A binder at this site on the N-acetyltransferase yjaB from Pectobacterium faces a mixed surface, where aromatic and aliphatic side chains lie among acidic and basic ones. It has to cover nonpolar groups without leaving nearby charges stripped of water and unpaired.

Target sequence: MQLLSMNMIESAKPTDFPALAALWESSVRATHTFLGEEDIHFFRPRILNDYLPALNMWVIRANEREIKGFIGLSDDTIEMLFVAPHWSGSGVGSELVTFVLTHFPITKVDVNEQNERARKFYEKMGFIAKQRSEQDSYGKPFPIIHMEQQTFS

Starting design, a 71-residue minibinder: MKGFELKRRVPNREDLRRAARDYLEQMGERGLSYAEAGEALEEALRQSPDPEVRAAAKLVPLWRFFAAQAQ

Structure prediction before any mutation:
């Protein structure tokens, strides 16, 4: 009996990065409508060339050519979590977070306060709000909730 | 760099993220786009006398902006 989809999760290869950057772009265009075209243009090459290569990256695939989603880690923090729109709502995000909580000492994630869906998702995954910053990392007036995992294992 | 100097040499990314946020707040006019804020921060990091801080300039996109994209 096969109960764990986590066996389909693997470390990202550098050859995956163009597809991951495209997945990131399609996701943020759909969900981060406050980003203008100049912002996307600024982030896109940095995501591809600097950000993705610098993180501990894990992907979940539908097949050898299709990535359902990915998660990127730094130290004890989830830095990126993106699910392809086609796979949204199918539990891919939960599978990725469960995998990293199981295999790495991940305890932290930051979410925009106004992103209620993400806050509820991480709360369901065992994270609790610990601190609030009135501004995001770019000084914009979009509050950040700093969440931490309650550790039992 | 005067406005972006850590109080001590610190390799910890969290301290660097906090200092960067404080720097942008000091410079922060409410009208900066994310691209403009990012460019200003990259430039400030490149001007640091600390080589570890200068190396971090290319890691600006790693800052916790995008972690909340679940589901």
């Amino acid at each position: 009996m096969q109960l764990l989809s986590m066996n389909m999760i693997e470390s990202a290869k550098p050859t995956d990065f163009p597809a991951l950057a495209a997945l990131w772009e399609s996701s943020v265009r759909a969900t981060h409508t406050f980003l203008g075209e100049e912002d996307i243009h600024f982030f896109r090459p940095r995501i591809l060339n600097d950000y993705l290569p610098a993180l501990n990256m894990w992907v979940i695939r539908a097949n050898e050519r299709e990535i359902k989603g990915f998660i990127g880690l730094s130290d004890d923090t989830i830095e990126m979590l993106f699910v392809a729109p086609h796979w949204s709502g199918s539990g891919v995000g939960s599978e990725l977070v469960t995998f990293v909580l199981t295999h790495f000492p991940i305890t932290k994630v930051d979410v925009n306060e106004q992103n209620e869906r993400a806050r509820k998702f991480y709360e369901k995954m065992g994270f609790i709000a610990k601190q609030r910053s009135e501004q995001d990392s770019y000084g914009k007036p979009f509050p950040i909730i700093h969440m931490e995992q309650q550790t039992f294992s | 760099m005067k406005g972006f100097e850590l109080k001590r040499r610190v390799p910890n990314r969290e301290d660097l993220r906090r200092a960067a946020r404080d720097y942008l707040e000091q410079m922060g006019e409410r009208g900066l786009s994310y691209a403009e804020a990012g460019e200003a921060l990259e430039e400030a990091l490149r001007q640091s006398p600390d080589p570890e801080v200068r190396a971090a300039a290319k890691l600006v996109p790693l800052w916790r902006f995008f972690a909340a994209q679940a589901q």

The binder meets the target through three helices, a connecting loop and its C-terminal tail. Each mutant is made from, and compared with, the best design so far, called the incumbent. All structures and effects come from computational prediction, and none has been measured.

## Mutant 1

F66Y adds a hydroxyl to a tail residue that packs against target W24, V28, L35, F43 and F82. The replacement is computed to be favorable, and the mutant becomes the incumbent. Y66 leaves that cluster to lie against target D110, while binder Q69 loses target H32 and binder A70 loses target Y122. The hydroxyl may suit the more polar surroundings, but these contacts do not explain the gain.

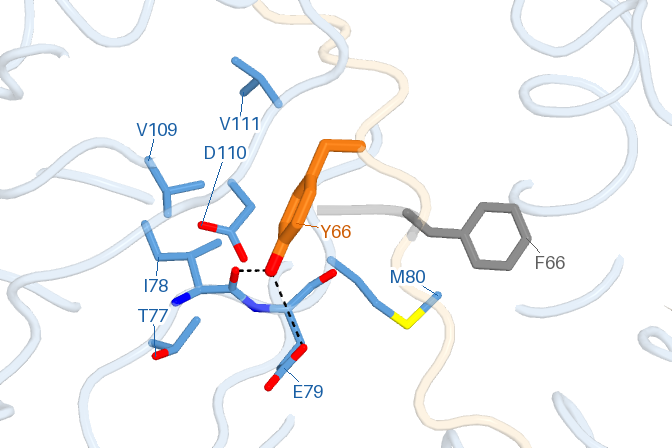
F66Y near target E79, M80 and D110, with the old side chain in gray, the new one in orange and target residues in blue. The close-ups each come from a single predicted structure, whose polar contacts are dashed; the discussion ignores those that don't recur across predictions.

## Mutant 2

A35K and A67H enlarge two alanines. A35, in helix 2, packs on target E38 and F42 and makes a backbone hydrogen bond to D39; A67, in the tail, grazes target L81. The pair is computed to be strongly unfavorable. No reliable binding mode emerges, and crowding at either position is possible.

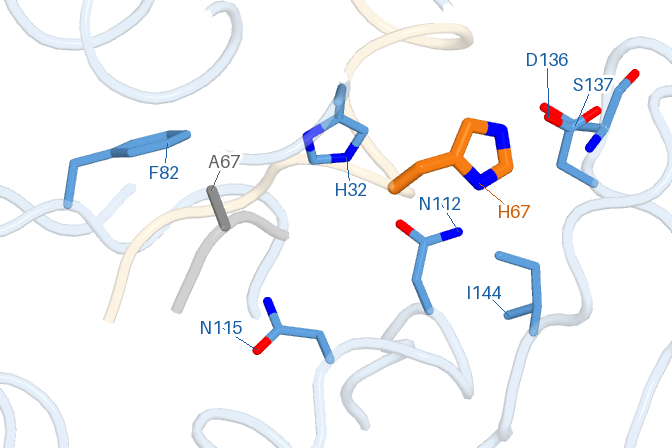
A67H, overlaid on the earlier pose, near target H32, F82 and N112.

## Mutant 3

Q71R changes the terminal residue, which hydrogen-bonds to target S88 and packs on S88 and G89. This is computed to be unfavorable. R71 has a backbone hydrogen bond to S88 and lies against target R117, while binder P61 gains target F43 and R46. Bringing two positive charges together may carry a cost in this pose.

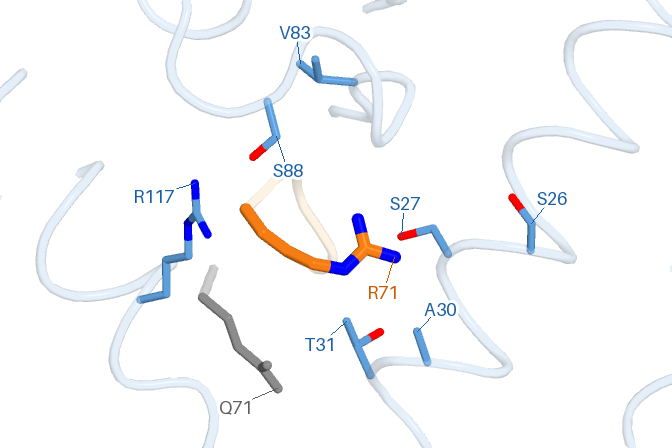
Q71R, with the old binder overlaid on the new pose, near target S88 and R117.

## Mutant 4

A35G removes the methyl group that rests on target E38 and F42. Its loss is computed to be unfavorable. G35 only brushes target D39 and F42, and binder Q71 moves from target S88 to F121. Glycine probably gives up both close packing and some helix stability.

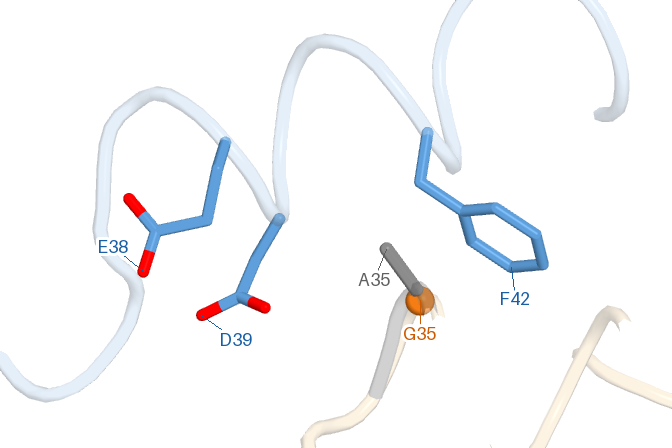
A35G beside target E38, D39 and F42.

## Mutant 5

A35P puts a ring at the same position, where alanine also hydrogen-bonds through its backbone to target D39. Proline is computed to be unfavorable. It still packs on target E38 and F42, but the hydrogen bonds to D39 from binder positions 34 and 35 both disappear. Binder Y34 also loses target F34, and binder E42 loses target F42. Proline has no amide hydrogen, so it likely disrupts the pairing of the start of helix 2 with the aspartate.

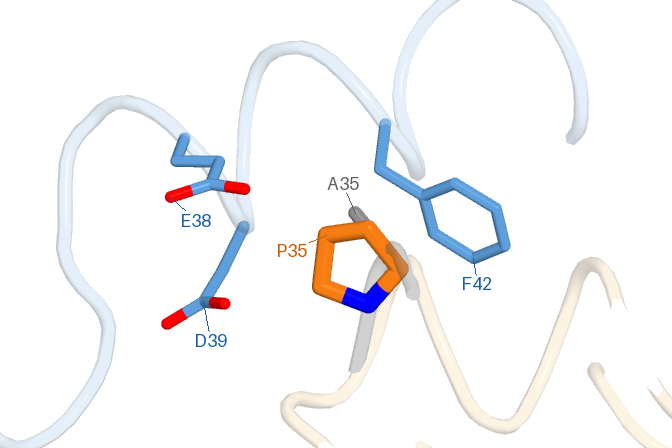
A35P beside target E38, D39 and F42.

## Mutant 6

W63F shrinks a helix 3 aromatic that has only marginal contact with target Y51. The smaller ring is computed to be unfavorable. F63 skims target Y51 and E79, while binder A70 and Q71 lose their packing on target F121 and S88, respectively. The effect may be indirect, through the placement of the tail.

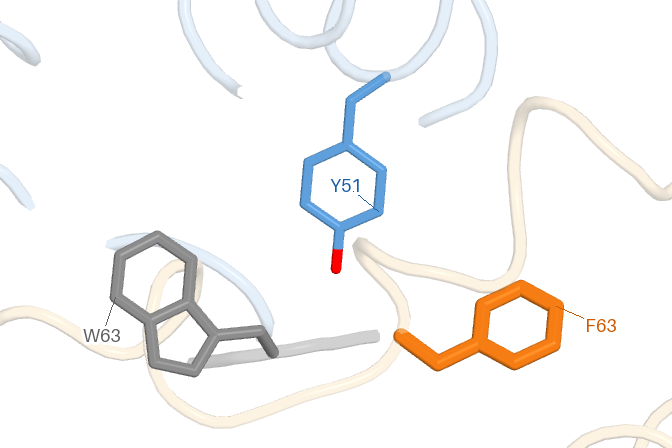
W63F, with the old binder overlaid on the new pose, near target Y51.

## Mutant 7

Y34W, A35H and A70S are made together. Y34, in helix 2, nestles among target F34, L35, D39, F43, D136, Y138 and K140, hydrogen-bonding to D136 and, through its backbone, to D39. A35 rests on target E38 and F42, and A70 on target F121. The set is computed to be highly unfavorable, and its placement is uncertain. Two enlarged neighbors may overfill the site, though the serine could also contribute.

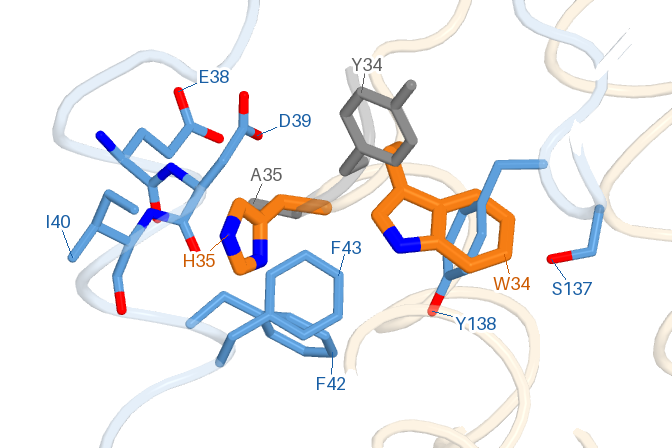
Y34W and A35H, overlaid on the earlier pose, near target D39, F42, F43 and Y138.

## Mutant 8

L24I, Y34F and A35I alter the helix 1 leucine that packs on target Y138, the tyrosine that bonds to target D136, and the alanine against target E38 and F42. Together they are computed to be strongly unfavorable, with no dependable pose. Phenylalanine lacks the hydrogen-bonding hydroxyl and β-branched isoleucine fits helices less well, but these possible costs cannot be separated.

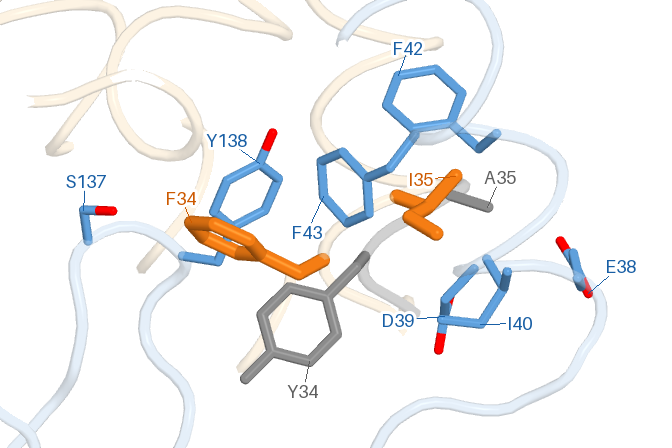
Y34F and A35I, overlaid on the earlier pose, near target D39, F42, F43 and Y138.

## Mutant 9

L32F, E42Q and K58F come next. Loop residue L32 makes a backbone hydrogen bond to target K140. E42, in helix 2, packs on target F42 and forms a salt bridge with R46, and K58, in helix 3, lies against target D50. This combination is computed to be very unfavorable. The complex is too uncertain to assign contacts, although removing charges that complement the target is a plausible cause.

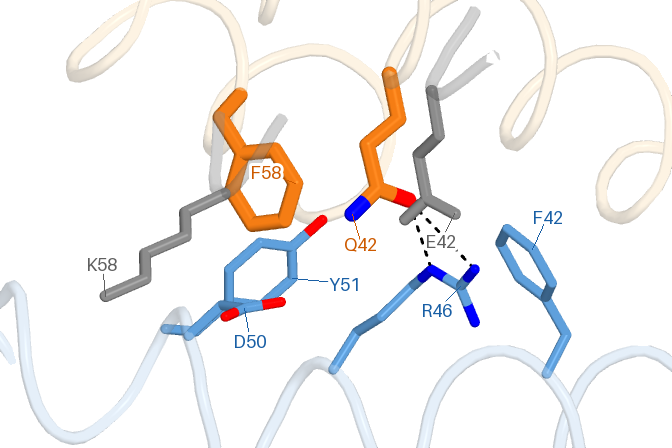
E42Q and K58F near target F42, R46, D50 and Y51.

## Mutant 10

E25M replaces a helix 1 residue lying on target S137 and G139, and Y66K replaces the ring against target D110. The double mutant is computed to be strongly unfavorable and has no credible pose. Lysine might have paired with a nearby carboxylate, but any such benefit is insufficient here, and neither replacement is tested alone.

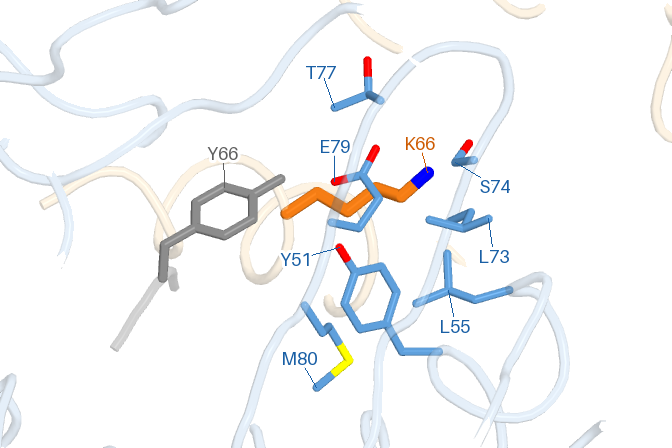
Y66K, overlaid on the earlier pose, near target Y51, E79 and M80.

## Mutant 11

E29Q neutralizes a helix 1 residue at the fringe of target Q135 and G139. It is computed to be essentially neutral and is not retained. Q29 hydrogen-bonds to target Q135, but a bond at the rim probably does little more than substitute for one with water.

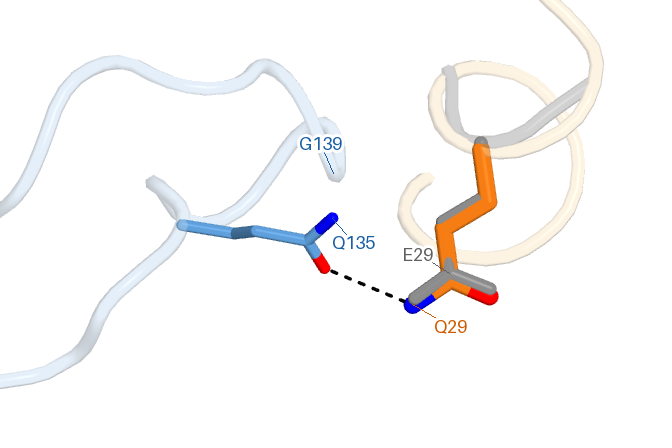
E29Q near target Q135 and G139.

## Mutant 12

W63F returns with Q71E. W63 grazes target Y51, and Q71 contacts target S88 and G89. The pair is computed to be about neutral, so the incumbent stays. F63 brushes target Y51 and Y138, E71 forms a salt bridge with target R117, and binder S33 gains a hydrogen bond to target E38. Because W63F alone is unfavorable, Q71E appears to compensate, perhaps through the new charge pair.

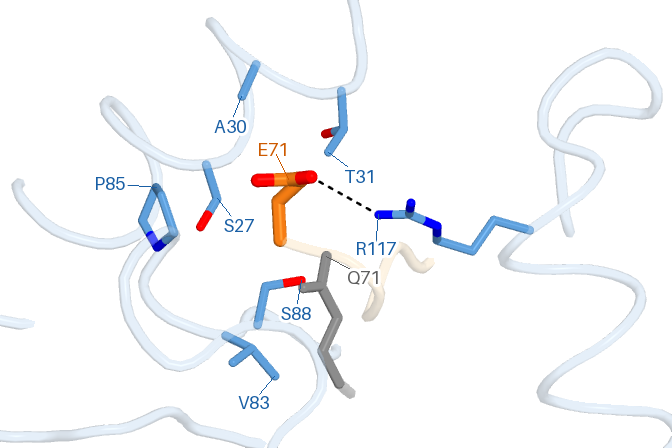
Q71E, with the old binder overlaid on the new pose, near target S88 and R117.

## Mutant 13

G28F, G31E and Y34E replace two glycines and a tyrosine. G28, in helix 1, shares a backbone hydrogen bond with target Y138; loop residue G31 barely reaches target K140; and Y34 sits between target F43, D136 and Y138. The outcome is computed to be highly unfavorable, without a trustworthy pose. A carboxylate at position 34 would face target D39 and D136, and losing the glycines may also strain the turn.

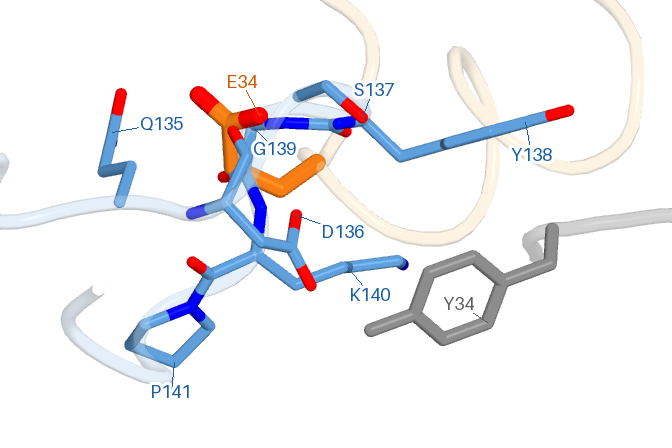
Y34E, overlaid on the earlier pose, near target D136, Y138 and K140.

## Mutant 14

R17A removes a helix 1 side chain with no persistent target contact in the incumbent, and G31R adds one near target K140. These replacements are computed to be unfavorable. Neither new residue holds a steady contact, yet the binder shifts. Its S33 gains a hydrogen bond to target E38, while its Y34, Y66 and Q71 lose packing on target D136, D110 and S88, respectively. An effect on the binder's own conformation is possible.

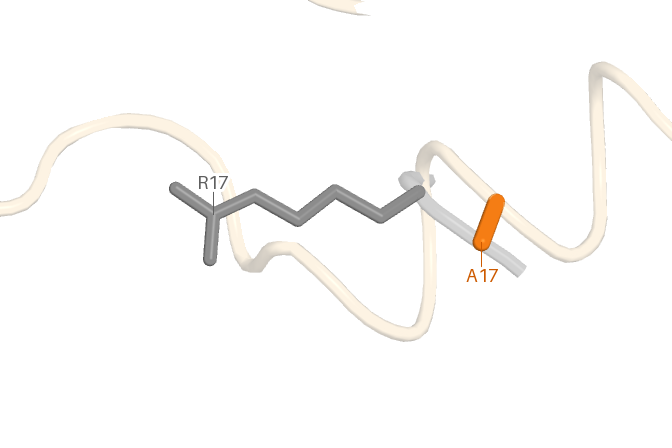
R17A, with the old binder overlaid on the new pose and no target residue close enough to draw.

## Mutant 15

E25R, R64A and Y66M are combined. E25 lies on target S137 and G139, R64 in helix 3 forms a salt bridge with target D110, and Y66 packs on that same aspartate. The set is computed to be strongly favorable and becomes the incumbent.

In a shifted pose, M66 packs on target I47, Y51 and M80, A64 lies on Y138, and R25 skims Q135, Y138 and G139. Binder A35, L62 and F65 gain target D39, I47 and Y138, respectively, although binder Y34 loses packing on target F43 and D136, and binder E42 on target F42. Flexible methionine may reach a nonpolar patch that tyrosine does not, with new packing outweighing the lost salt bridge. The credit nevertheless belongs to the three replacements jointly.

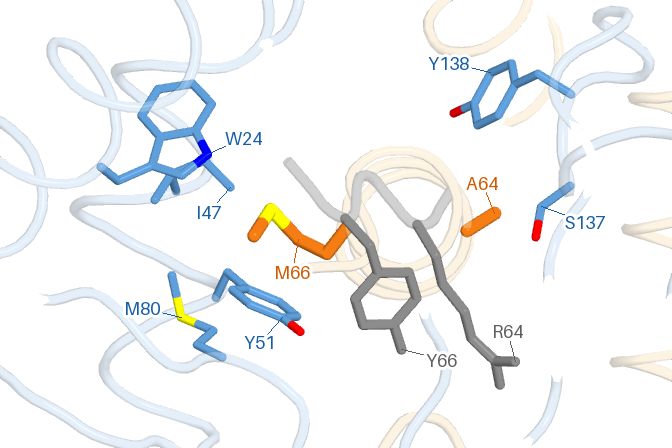
Y66M and R64A, with the old binder overlaid on the new pose, near target I47, Y51, M80 and Y138.

## Mutant 16

R25M and S33D change residues with only light contacts, R25 near target Q135, Y138 and G139, and loop residue S33 near target E38, D39 and K140. They accompany P61R in helix 3, where proline makes a backbone hydrogen bond to target Y138. The mutant is computed to be very unfavorable and cannot be placed reliably. Repulsion between binder D33 and the target's acids, or bulk at position 61, could be responsible.

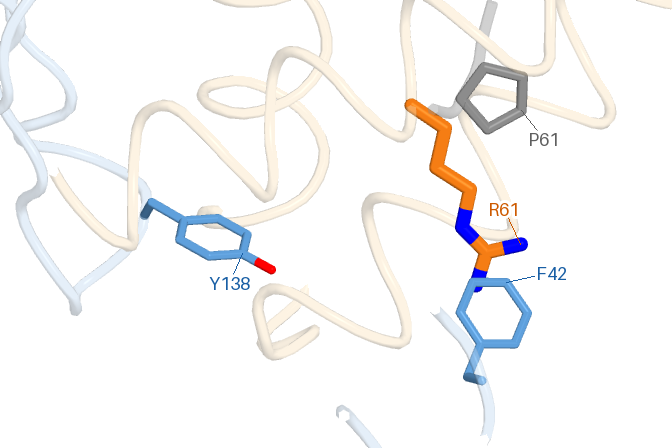
P61R near target F42 and Y138.

## Mutant 17

R8N, F65V and Q71M span the binder. Loop residue R8 forms a salt bridge with target D75; F65, in helix 3, packs on target W24, L35, F43 and Y138; and Q71 now packs on target F82, with a backbone hydrogen bond to Y122. Their replacement is computed to be strongly unfavorable. The pose shifts, N8 has no lasting contact, V65 keeps only target F43, and M71 meets target V83. A new salt bridge between binder R17 and target E79 does not compensate. Lost aromatic packing is a likely contributor, though it is not isolated.

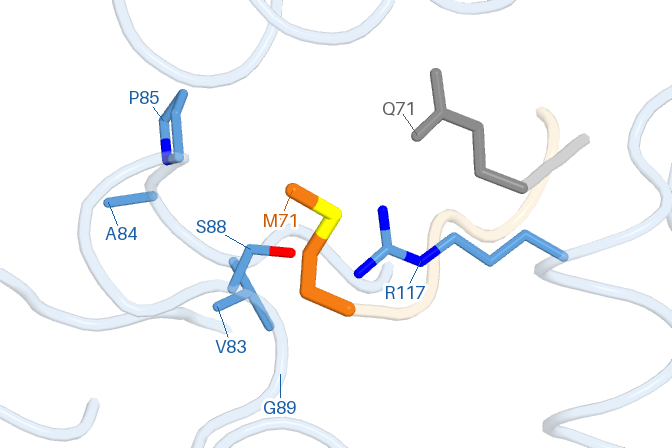
Q71M, with the old binder overlaid on the new pose, near target V83, S88 and R117.

## Mutant 18

L62V shortens a helix 3 residue packed on target R46, I47, D50 and Y51, while Q71R replaces the glutamine at target F82 and Y122. The pair is computed to be favorable and becomes the incumbent. The pose shifts, and V62 retains all of those partners except D50. Binder L59 gains target Y51 and binder Y34 regains target F43, while binder A64, F65 and A70 lose packing on target Y138, W24 and D110, respectively. R71 again lies against the like-charged target R117. Since Q71R alone is unfavorable in an earlier background, the gain may come from valine reseating helix 3, or from the changed context.

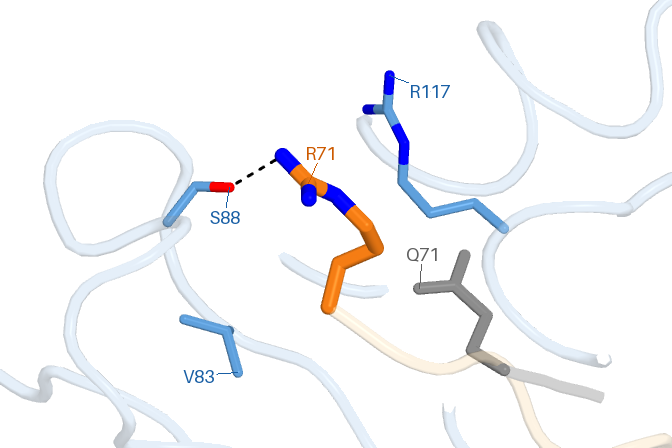
Q71R, with the old binder overlaid on the new pose, near target V83, S88 and R117.

## The resulting design and the target's preferences

Mutant 18 is the best design overall. It differs from the start by E25R, L62V, R64A, F66M and Q71R, a change computed to be strongly favorable, and its interface is predicted with confidence.

Final sequence: MKGFELKRRVPNREDLRRAARDYLRQMGERGLSYAEAGEALEEALRQSPDPEVRAAAKLVPVWAFMAAQAR

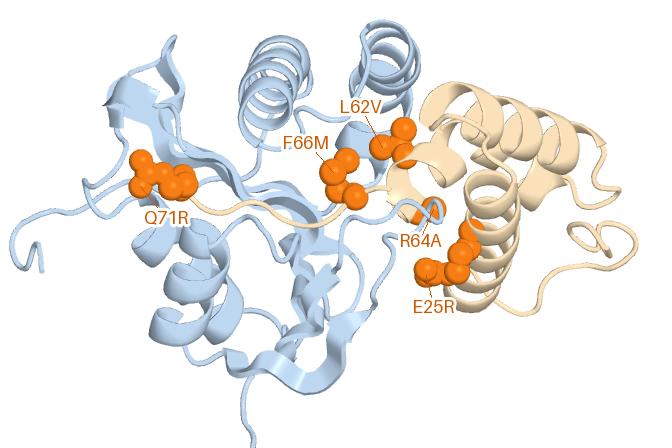
The final complex, with the target in pale blue, the binder in pale orange and side chains that differ from the start as orange spheres.

The predictions favor keeping tyrosine at binder position 34, packed among target F34, L35, F43 and Y138 and hydrogen-bonded to D136, although it is only ever replaced in combinations. At position 35 they favor alanine, whose small side chain meets target F42 while its backbone bonds to D39.

Helix 3 and the tail supply the other main nonpolar contacts. The preferred design has L59 and V62 against target Y51, W63 alongside them, an aromatic F65 on target L35, F43 and Y138, and a flexible M66 among target W24, I47, Y51 and M80. It also pairs binder E42 with target R46 and binder R17 with target E79, though neither salt bridge is tested alone.

The predictions argue against glycine or proline at position 35 and against W63F by itself. More tentatively, they disfavor bulk at 35, a charge at 34 or 66, and a small side chain at 65. An added rim hydrogen bond brings no computed gain, and arginine at 71 should not be copied on its own merits, since it faces a positive charge on the target.